Engineer: The binder covers a surface of helices, strands and loops on Paenibacillus nicotinamide-nucleotide adenylyltransferase.

Target sequence: MTEKAFRFGFLIGRFQFVHEGHARLIESALALCEHVLVVVGSAQASGTKRNPFSAKLRESWLRQRYGDRIHTLLLPDYTNEGDHSFEWGAYLLQAVRHYGAAQEWPALDLIVEGEESGRDAWFMRELVQEVGRLIVPRPEEAVSATRIRRAITGQEPYDWQAHVHPALHEAYAGQRDYLIKLEQA

Starting binder, 63 residues: MEQPYHISEELGLFVRVVQLDDGRLQLDVAFASELPPDFDPRDPDQAPGSQYVPAPEWLRRRR

Predicted complex (target, then binder):
Amino acid sequence: MTEKAFRFGFLIGRFQFVHEGHARLIESALALCEHVLVVVGSAQASGTKRNPFSAKLRESWLRQRYGDRIHTLLLPDYTNEGDHSFEWGAYLLQAVRHYGAAQEWPALDLIVEGEESGRDAWFMRELVQEVGRLIVPRPEEAVSATRIRRAITGQEPYDWQAHVHPALHEAYAGQRDYLIKLEQA
Amino acid sequence: MEQPYHISEELGLFVRVVQLDDGRLQLDVAFASELPPDFDPRDPDQAPGSQYVPAPEWLRRRR
């Protein structure tokens, strides 16, 4: 078999647009791991300015880009979006490990995260002793979901299309009227 | 394992793993635009943006 250095890796994001920042994480994970689980966080959240899109819609965008190369898991917050506790980290790891066990995958051995993620305090050391952590670099003027939303609604002159895979351009542009209504609510 | 590397031209990203003799892996992740002009992706001594993690047990057993 072609051997990847890791058997099972995961990353988590909100994916309130899938953009090149997420693509760098996912492509790094795919380059290094035999099995890649992409966790869609705050899965219960939709219909707000910060979290406009349902977890199922966000998952569909990941599927459009990556197909069966990744697995996805829709994960509700433990308490709320801003929870950075060890309890949140344990909740996340339990969900990830449960998923991998159901797939009969080897044990989790890599966590992939972005630079400046602030996730150092998520995981108690004893829970991740055999798990590597990869930090993927981030450009100085990184794309963000907020910048994409503001550009689509006309609030900011930003070439968001340059930072999003072409396959998703039409789907994102089609969200303009919905996003404008959320701004007015 | 010998040094597979990946370059994403779409994302401008270089990713490489190098197995070290001390039981660790060197993970290289860098923007391709920031690599030296004479960078050789097959030379493990050229280590852009390196991070170090324990090698998984199955990989440490290989000869």

Analyst: Every structure and outcome here is a model's prediction, not a measurement. Each trial is compared with the parent sequence, the best binder so far.

Engineer: Binder strand residue Val15 rests on target Ser28, Ala31 and Leu32, and binder Leu27 on target Phe6 and Leu134. Verdict on Val15→Phe with Leu27→Tyr?

Analyst: Predicted to be very detrimental. No reliable pose emerges. Aromatic rings may crowd these sites, though neither swap is isolated.

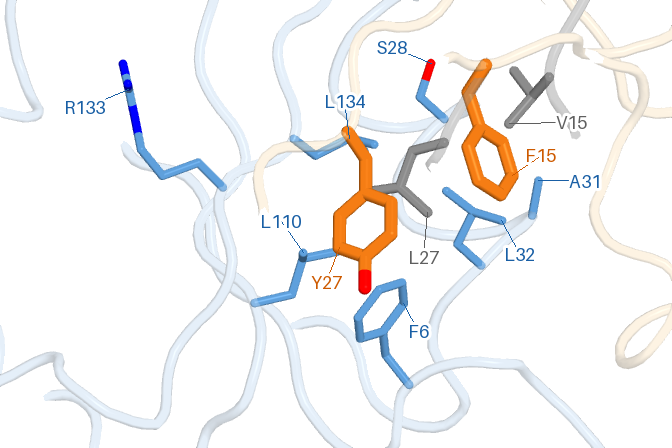
Leu27→Tyr and Val15→Phe near target Phe6, Leu32 and Leu134, with old side chains gray, new ones orange and target residues blue. Dashes in these pictures mark polar contacts in a single prediction; the discussion ignores those that don't recur across predictions.

Engineer: Binder Phe31 touches target Arg24, Pro137, Arg138 and Pro139, and binder helix residue Trp58 covers target Glu3, Lys4, Ala5 and Arg7. Does Phe31→Met with Trp58→Thr improve on the parent sequence?

Analyst: No, the prediction is roughly equal. Met31 keeps only Arg24 and Thr58 just grazes Arg7, so both rings seem dispensable.

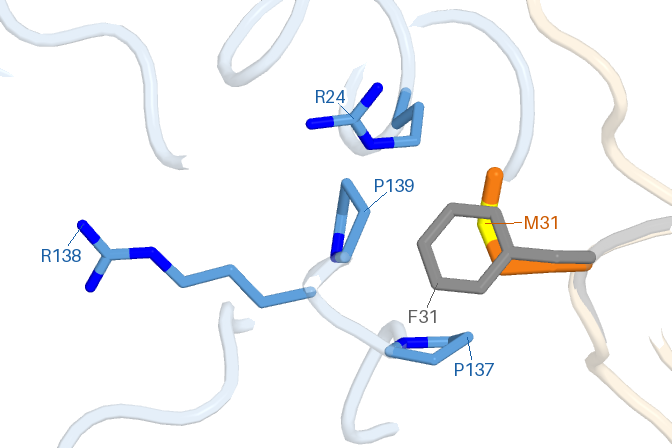
Phe31→Met beside target Arg24 and Pro137 to Pro139.

Engineer: Binder loop residue Pro56 lies against target Phe6. I need to at least match the parent sequence. Does Pro56→Met?

Analyst: No, it is predicted to fall far short, with no dependable pose. Proline's rigid ring may both shape the loop and fit against Phe6.

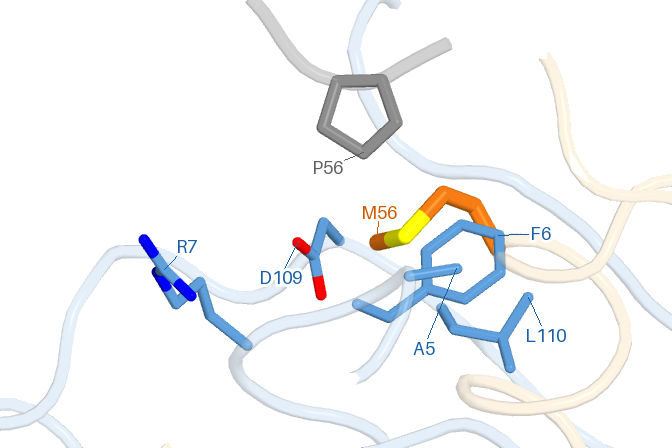
Pro56→Met, overlaid on the earlier pose, near target Phe6 and Arg7.

Engineer: Binder Met1 touches target Ala5. Does Met1→Glu strengthen, weaken or preserve binding?

Analyst: Preserves it, by this prediction. Glu1 finds no lasting partner, so that terminal contact probably matters little.

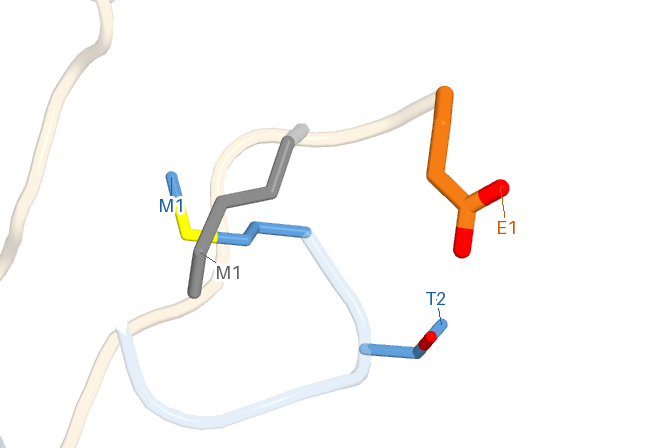
Met1→Glu near target Met1 and Thr2, with the old binder overlaid on the new pose.

Engineer: Binder loop residue Leu11 meets target helix residues Ala23, Arg24 and Glu27, while binder Arg60 skims target Glu130. Verdict on Leu11→Glu with Arg60→Tyr?

Analyst: Strongly detrimental in the model, which cannot place the binder confidently. Glu11 would trade nonpolar packing for a negative charge near Glu27, but Tyr60 may share the blame.

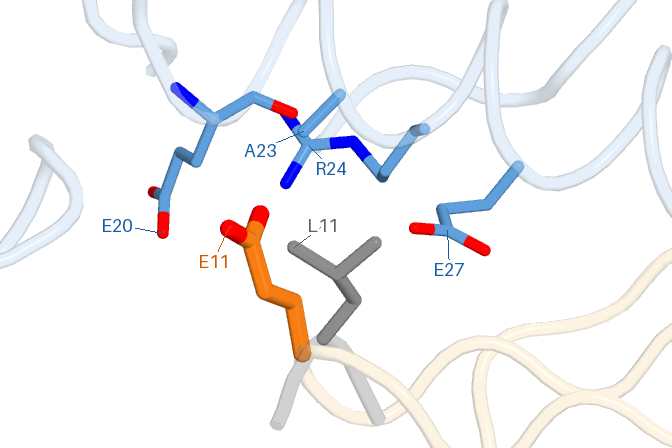
Leu11→Glu, overlaid on the earlier pose, near target Ala23, Arg24 and Glu27.

Engineer: Binder strand residue Val53 sits on target Phe6 and Gly132. Is Val53→Asn an improvement?

Analyst: No, a large predicted step backward, leaving the pose uncertain. A polar amide probably suits Phe6 poorly, and asparagine favors strands less than valine does.

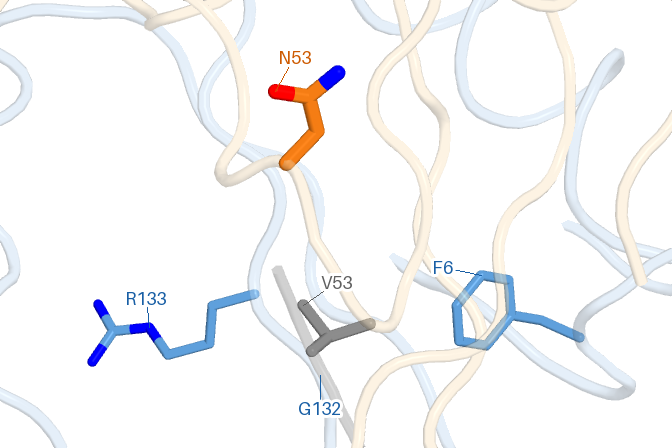
Val53→Asn, overlaid on the earlier pose, near target Phe6 and Gly132.

Engineer: Binder Gln51 lies against target Ile135 and hydrogen-bonds to its backbone. Binder Arg62 forms a salt bridge with target Glu3. Does Gln51→Ile with Arg62→His clear the bar?

Analyst: No, it misses widely in the prediction, and no credible pose remains. Isoleucine's side chain cannot hydrogen-bond and histidine is mostly uncharged, so either swap could be responsible.

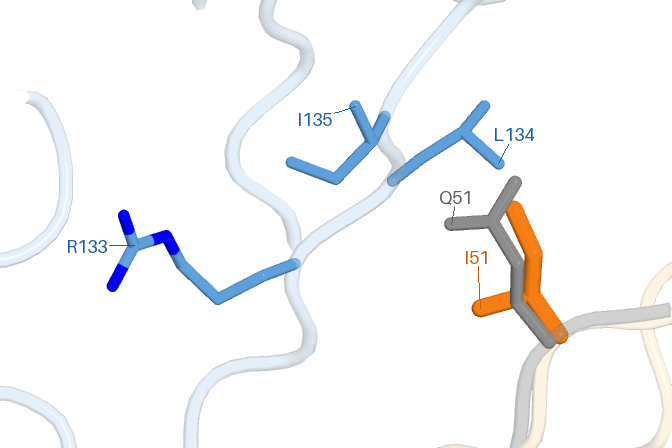
Gln51→Ile beside target Arg133, Leu134 and Ile135.

Engineer: Binder strand residue Leu13 leans on target Arg24. What is your estimate for Leu13→Gln?

Analyst: It greatly weakens predicted binding, and the placement becomes unreliable. Glutamine plausibly gives up nonpolar packing along the arginine without offering an opposite charge.

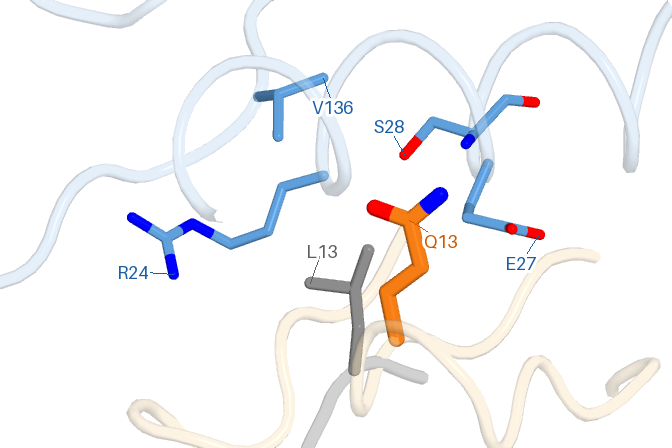
Leu13→Gln, overlaid on the earlier pose, near target Arg24 and Ser28.

Engineer: Back to binder Trp58, over target Glu3, Lys4, Ala5 and Arg7. Verdict on Trp58→Arg?

Analyst: Predicted neutral. Arg58 forms a salt bridge with Glu3 and hydrogen-bonds to the backbone of Lys4 and Ala5, but lies against the like-charged Arg7. These may cancel, or, as threonine suggests, the position may simply be permissive.

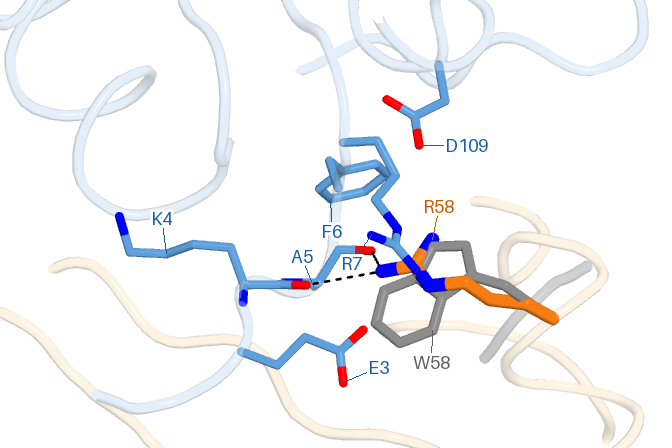
Trp58→Arg beside target Glu3 to Arg7.

Engineer: Binder Val15 contacts target Ser28, Ala31 and Leu32, and binder Gln51 bonds to target Ile135. Does Val15→Tyr with Gln51→Asp improve things?

Analyst: No, the prediction is far worse, without a trustworthy pose. Tyrosine may be too large, or aspartate unable to donate the hydrogen bond. Both positions feature in earlier setbacks, but never alone.

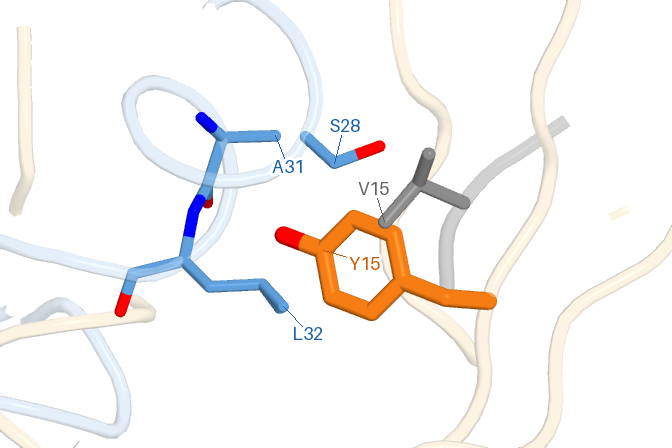
Val15→Tyr, overlaid on the earlier pose, near target Ser28, Ala31 and Leu32.

Engineer: Binder strand residue Ala30 only brushes target Pro137. Does Ala30→Leu at least match the parent sequence?

Analyst: No, it is predicted to fall short. The binder sits differently, and Leu30 makes no stable target contact. The contacts don't explain the shift.

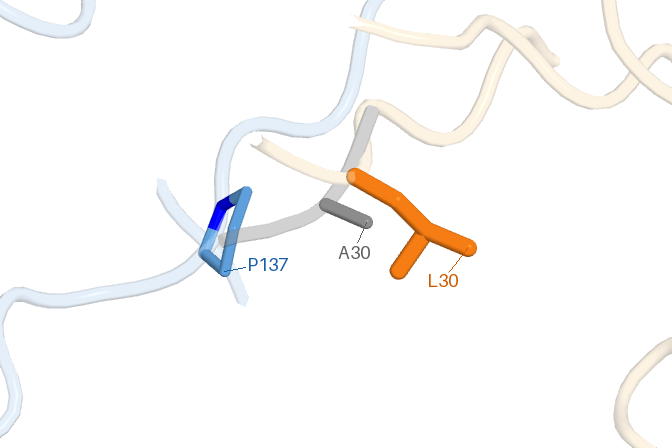
Ala30→Leu near target Pro137.

Engineer: Binder Pro4, in the first strand, has no consistent target contact. What does Pro4→Gln do to binding?

Analyst: Strengthens it, by this prediction. Gln4 hydrogen-bonds to the backbone of target Glu3, likely helping secure the target's N-terminal loop. Proline has no donor to offer. This variant becomes the parent sequence.

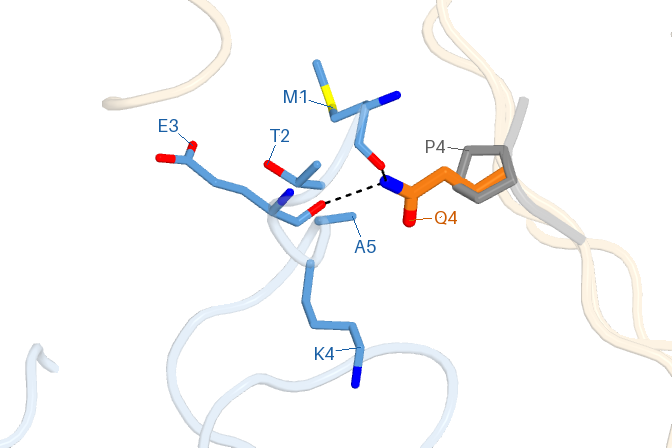
Pro4→Gln beside target Met1 to Ala5.

Engineer: Binder strand residue His6 touches target Ala31, and binder Pro56 target Phe6. Verdict on His6→Tyr with Pro56→Ala?

Analyst: Predicted to be highly detrimental. Tyr6 keeps Ala31 and hydrogen-bonds to target Glu27, but Ala56 loses Phe6, and binder Val15 loses Ala31. Given the methionine result, I suspect the missing proline, though tyrosine may contribute.

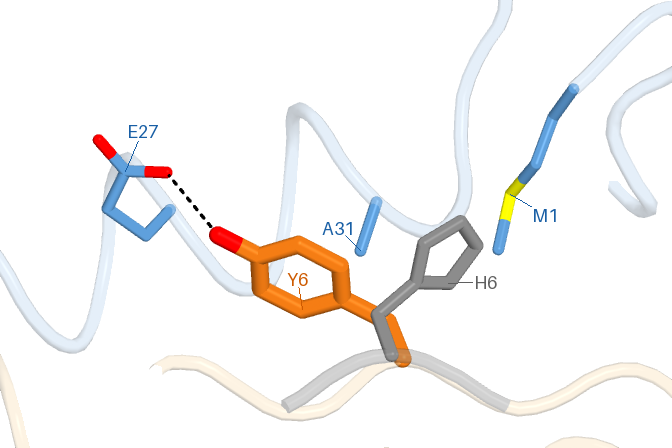
His6→Tyr near target Glu27 and Ala31.

Engineer: With binder His6 on target Ala31, is His6→Phe alone an improvement?

Analyst: No, roughly equal in the model. The new ring also rests on Ala31, so histidine's polar atoms seem unnecessary.

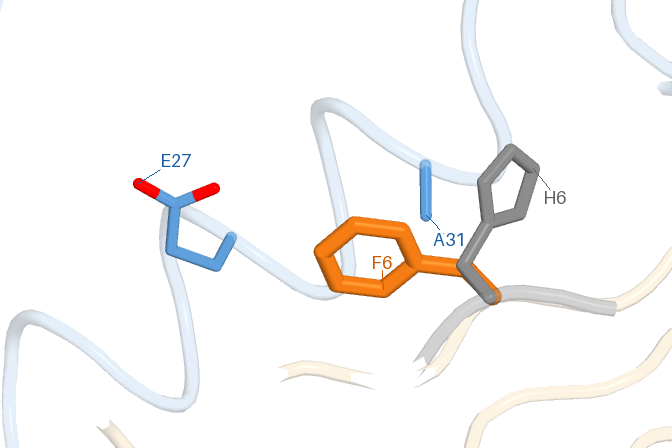
His6→Phe near target Glu27 and Ala31.

Engineer: Binder Leu13 and Phe31 both touch target Arg24, and Phe31 also covers target Pro137 to Pro139. Does Leu13→Asp with Phe31→Ile clear the bar?

Analyst: Yes, it is predicted to match the parent sequence, without replacing it. Asp13 forms a salt bridge with Arg24, perhaps compensating as neutral glutamine cannot. Ile31 keeps Arg24 and both prolines. However, binder Glu10 nears the like-charged target Glu27, and binder Leu11 and Val15 lose some helix packing.

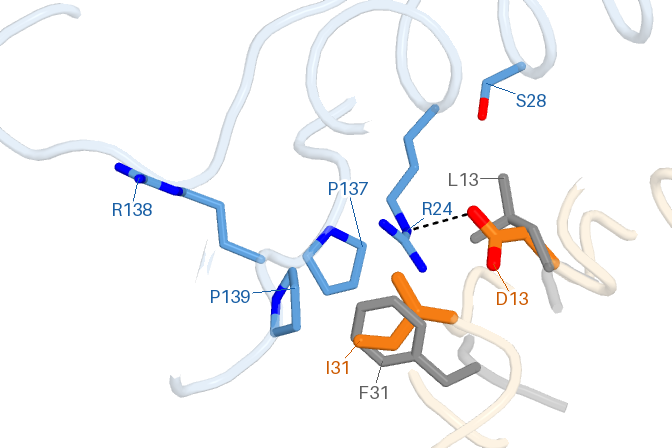
Phe31→Ile and Leu13→Asp near target Arg24, Pro137 and Pro139.

Engineer: Binder Leu11 meets target Ala23, Arg24 and Glu27, and binder Val15 target Ser28, Ala31 and Leu32. Your estimate for Leu11→Val with Val15→Ile?

Analyst: They strengthen predicted binding, giving a new parent sequence. Val11 keeps the same partners, and Ile15 holds Ser28 and Leu32. Binder Arg60 gains a salt bridge with target Glu130, while binder Val17 loses Leu32. Modest nonpolar resizing may seat the binder better, but neither swap can be credited alone.

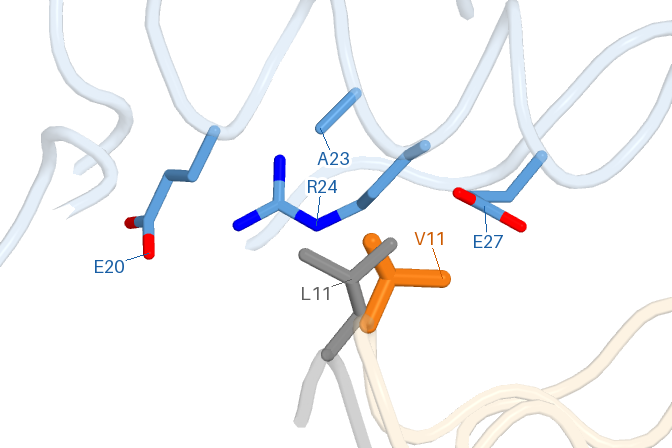
Leu11→Val near target Ala23, Arg24 and Glu27.

Engineer: Binder His6 touches target Ala31, and binder Pro54 grazes target Gln129 and Gly132. Verdict on His6→Phe with Pro54→Arg?

Analyst: Predicted neutral, so the parent sequence stays. The phenylalanine keeps Ala31 and Arg54 forms a salt bridge with target Glu130, but binder Val53 loses target Phe6, possibly offsetting the gain.

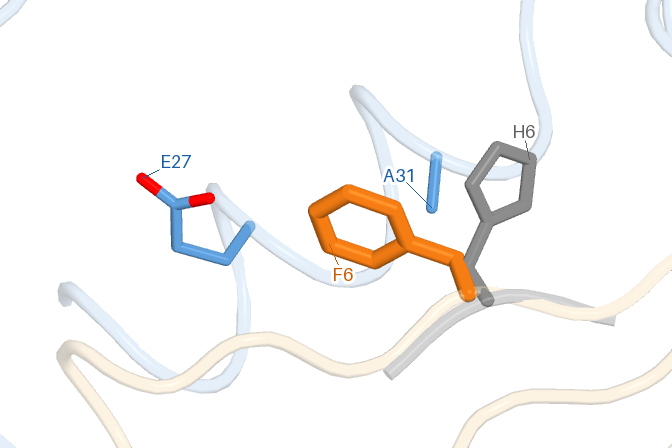
His6→Phe near target Glu27 and Ala31.

Engineer: Which design is best overall?

Analyst: The one carrying Pro4→Gln, Leu11→Val and Val15→Ile. It is predicted to be far better than the start, with a confidently modelled interface.

Final sequence: MEQQYHISEEVGLFIRVVQLDDGRLQLDVAFASELPPDFDPRDPDQAPGSQYVPAPEWLRRRR

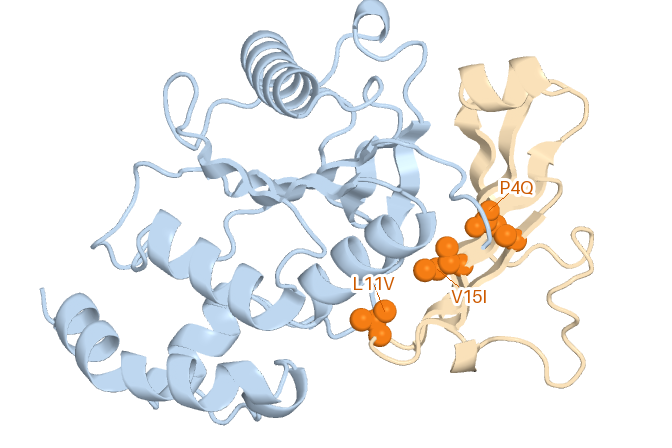
The final complex, with the target pale blue, the binder pale orange and changed side chains as orange spheres.

Engineer: What does this target want from a binder?

Analyst: The predictions favor nonpolar cover for target Phe6 and Leu134, here from binder Leu25, Leu27, Val29, Val53 and Pro56. Against the target helix they favor moderate aliphatic side chains, binder Val11 and Ile15, with leucine or possibly aspartate at 13 facing target Arg24. They favor binder Gln4 bonding to the target backbone, and tentatively Gln51 doing likewise.

Binder positions 1, 31 and 58 look tolerant, as does 6 for phenylalanine, and added salt bridges bring no clear gain by themselves. The predictions argue against replacing binder Pro56, or using Asn53, Gln13 or Leu30. Aromatics at 15 or 27 and glutamate at 11 also look risky, though that evidence comes only from paired swaps.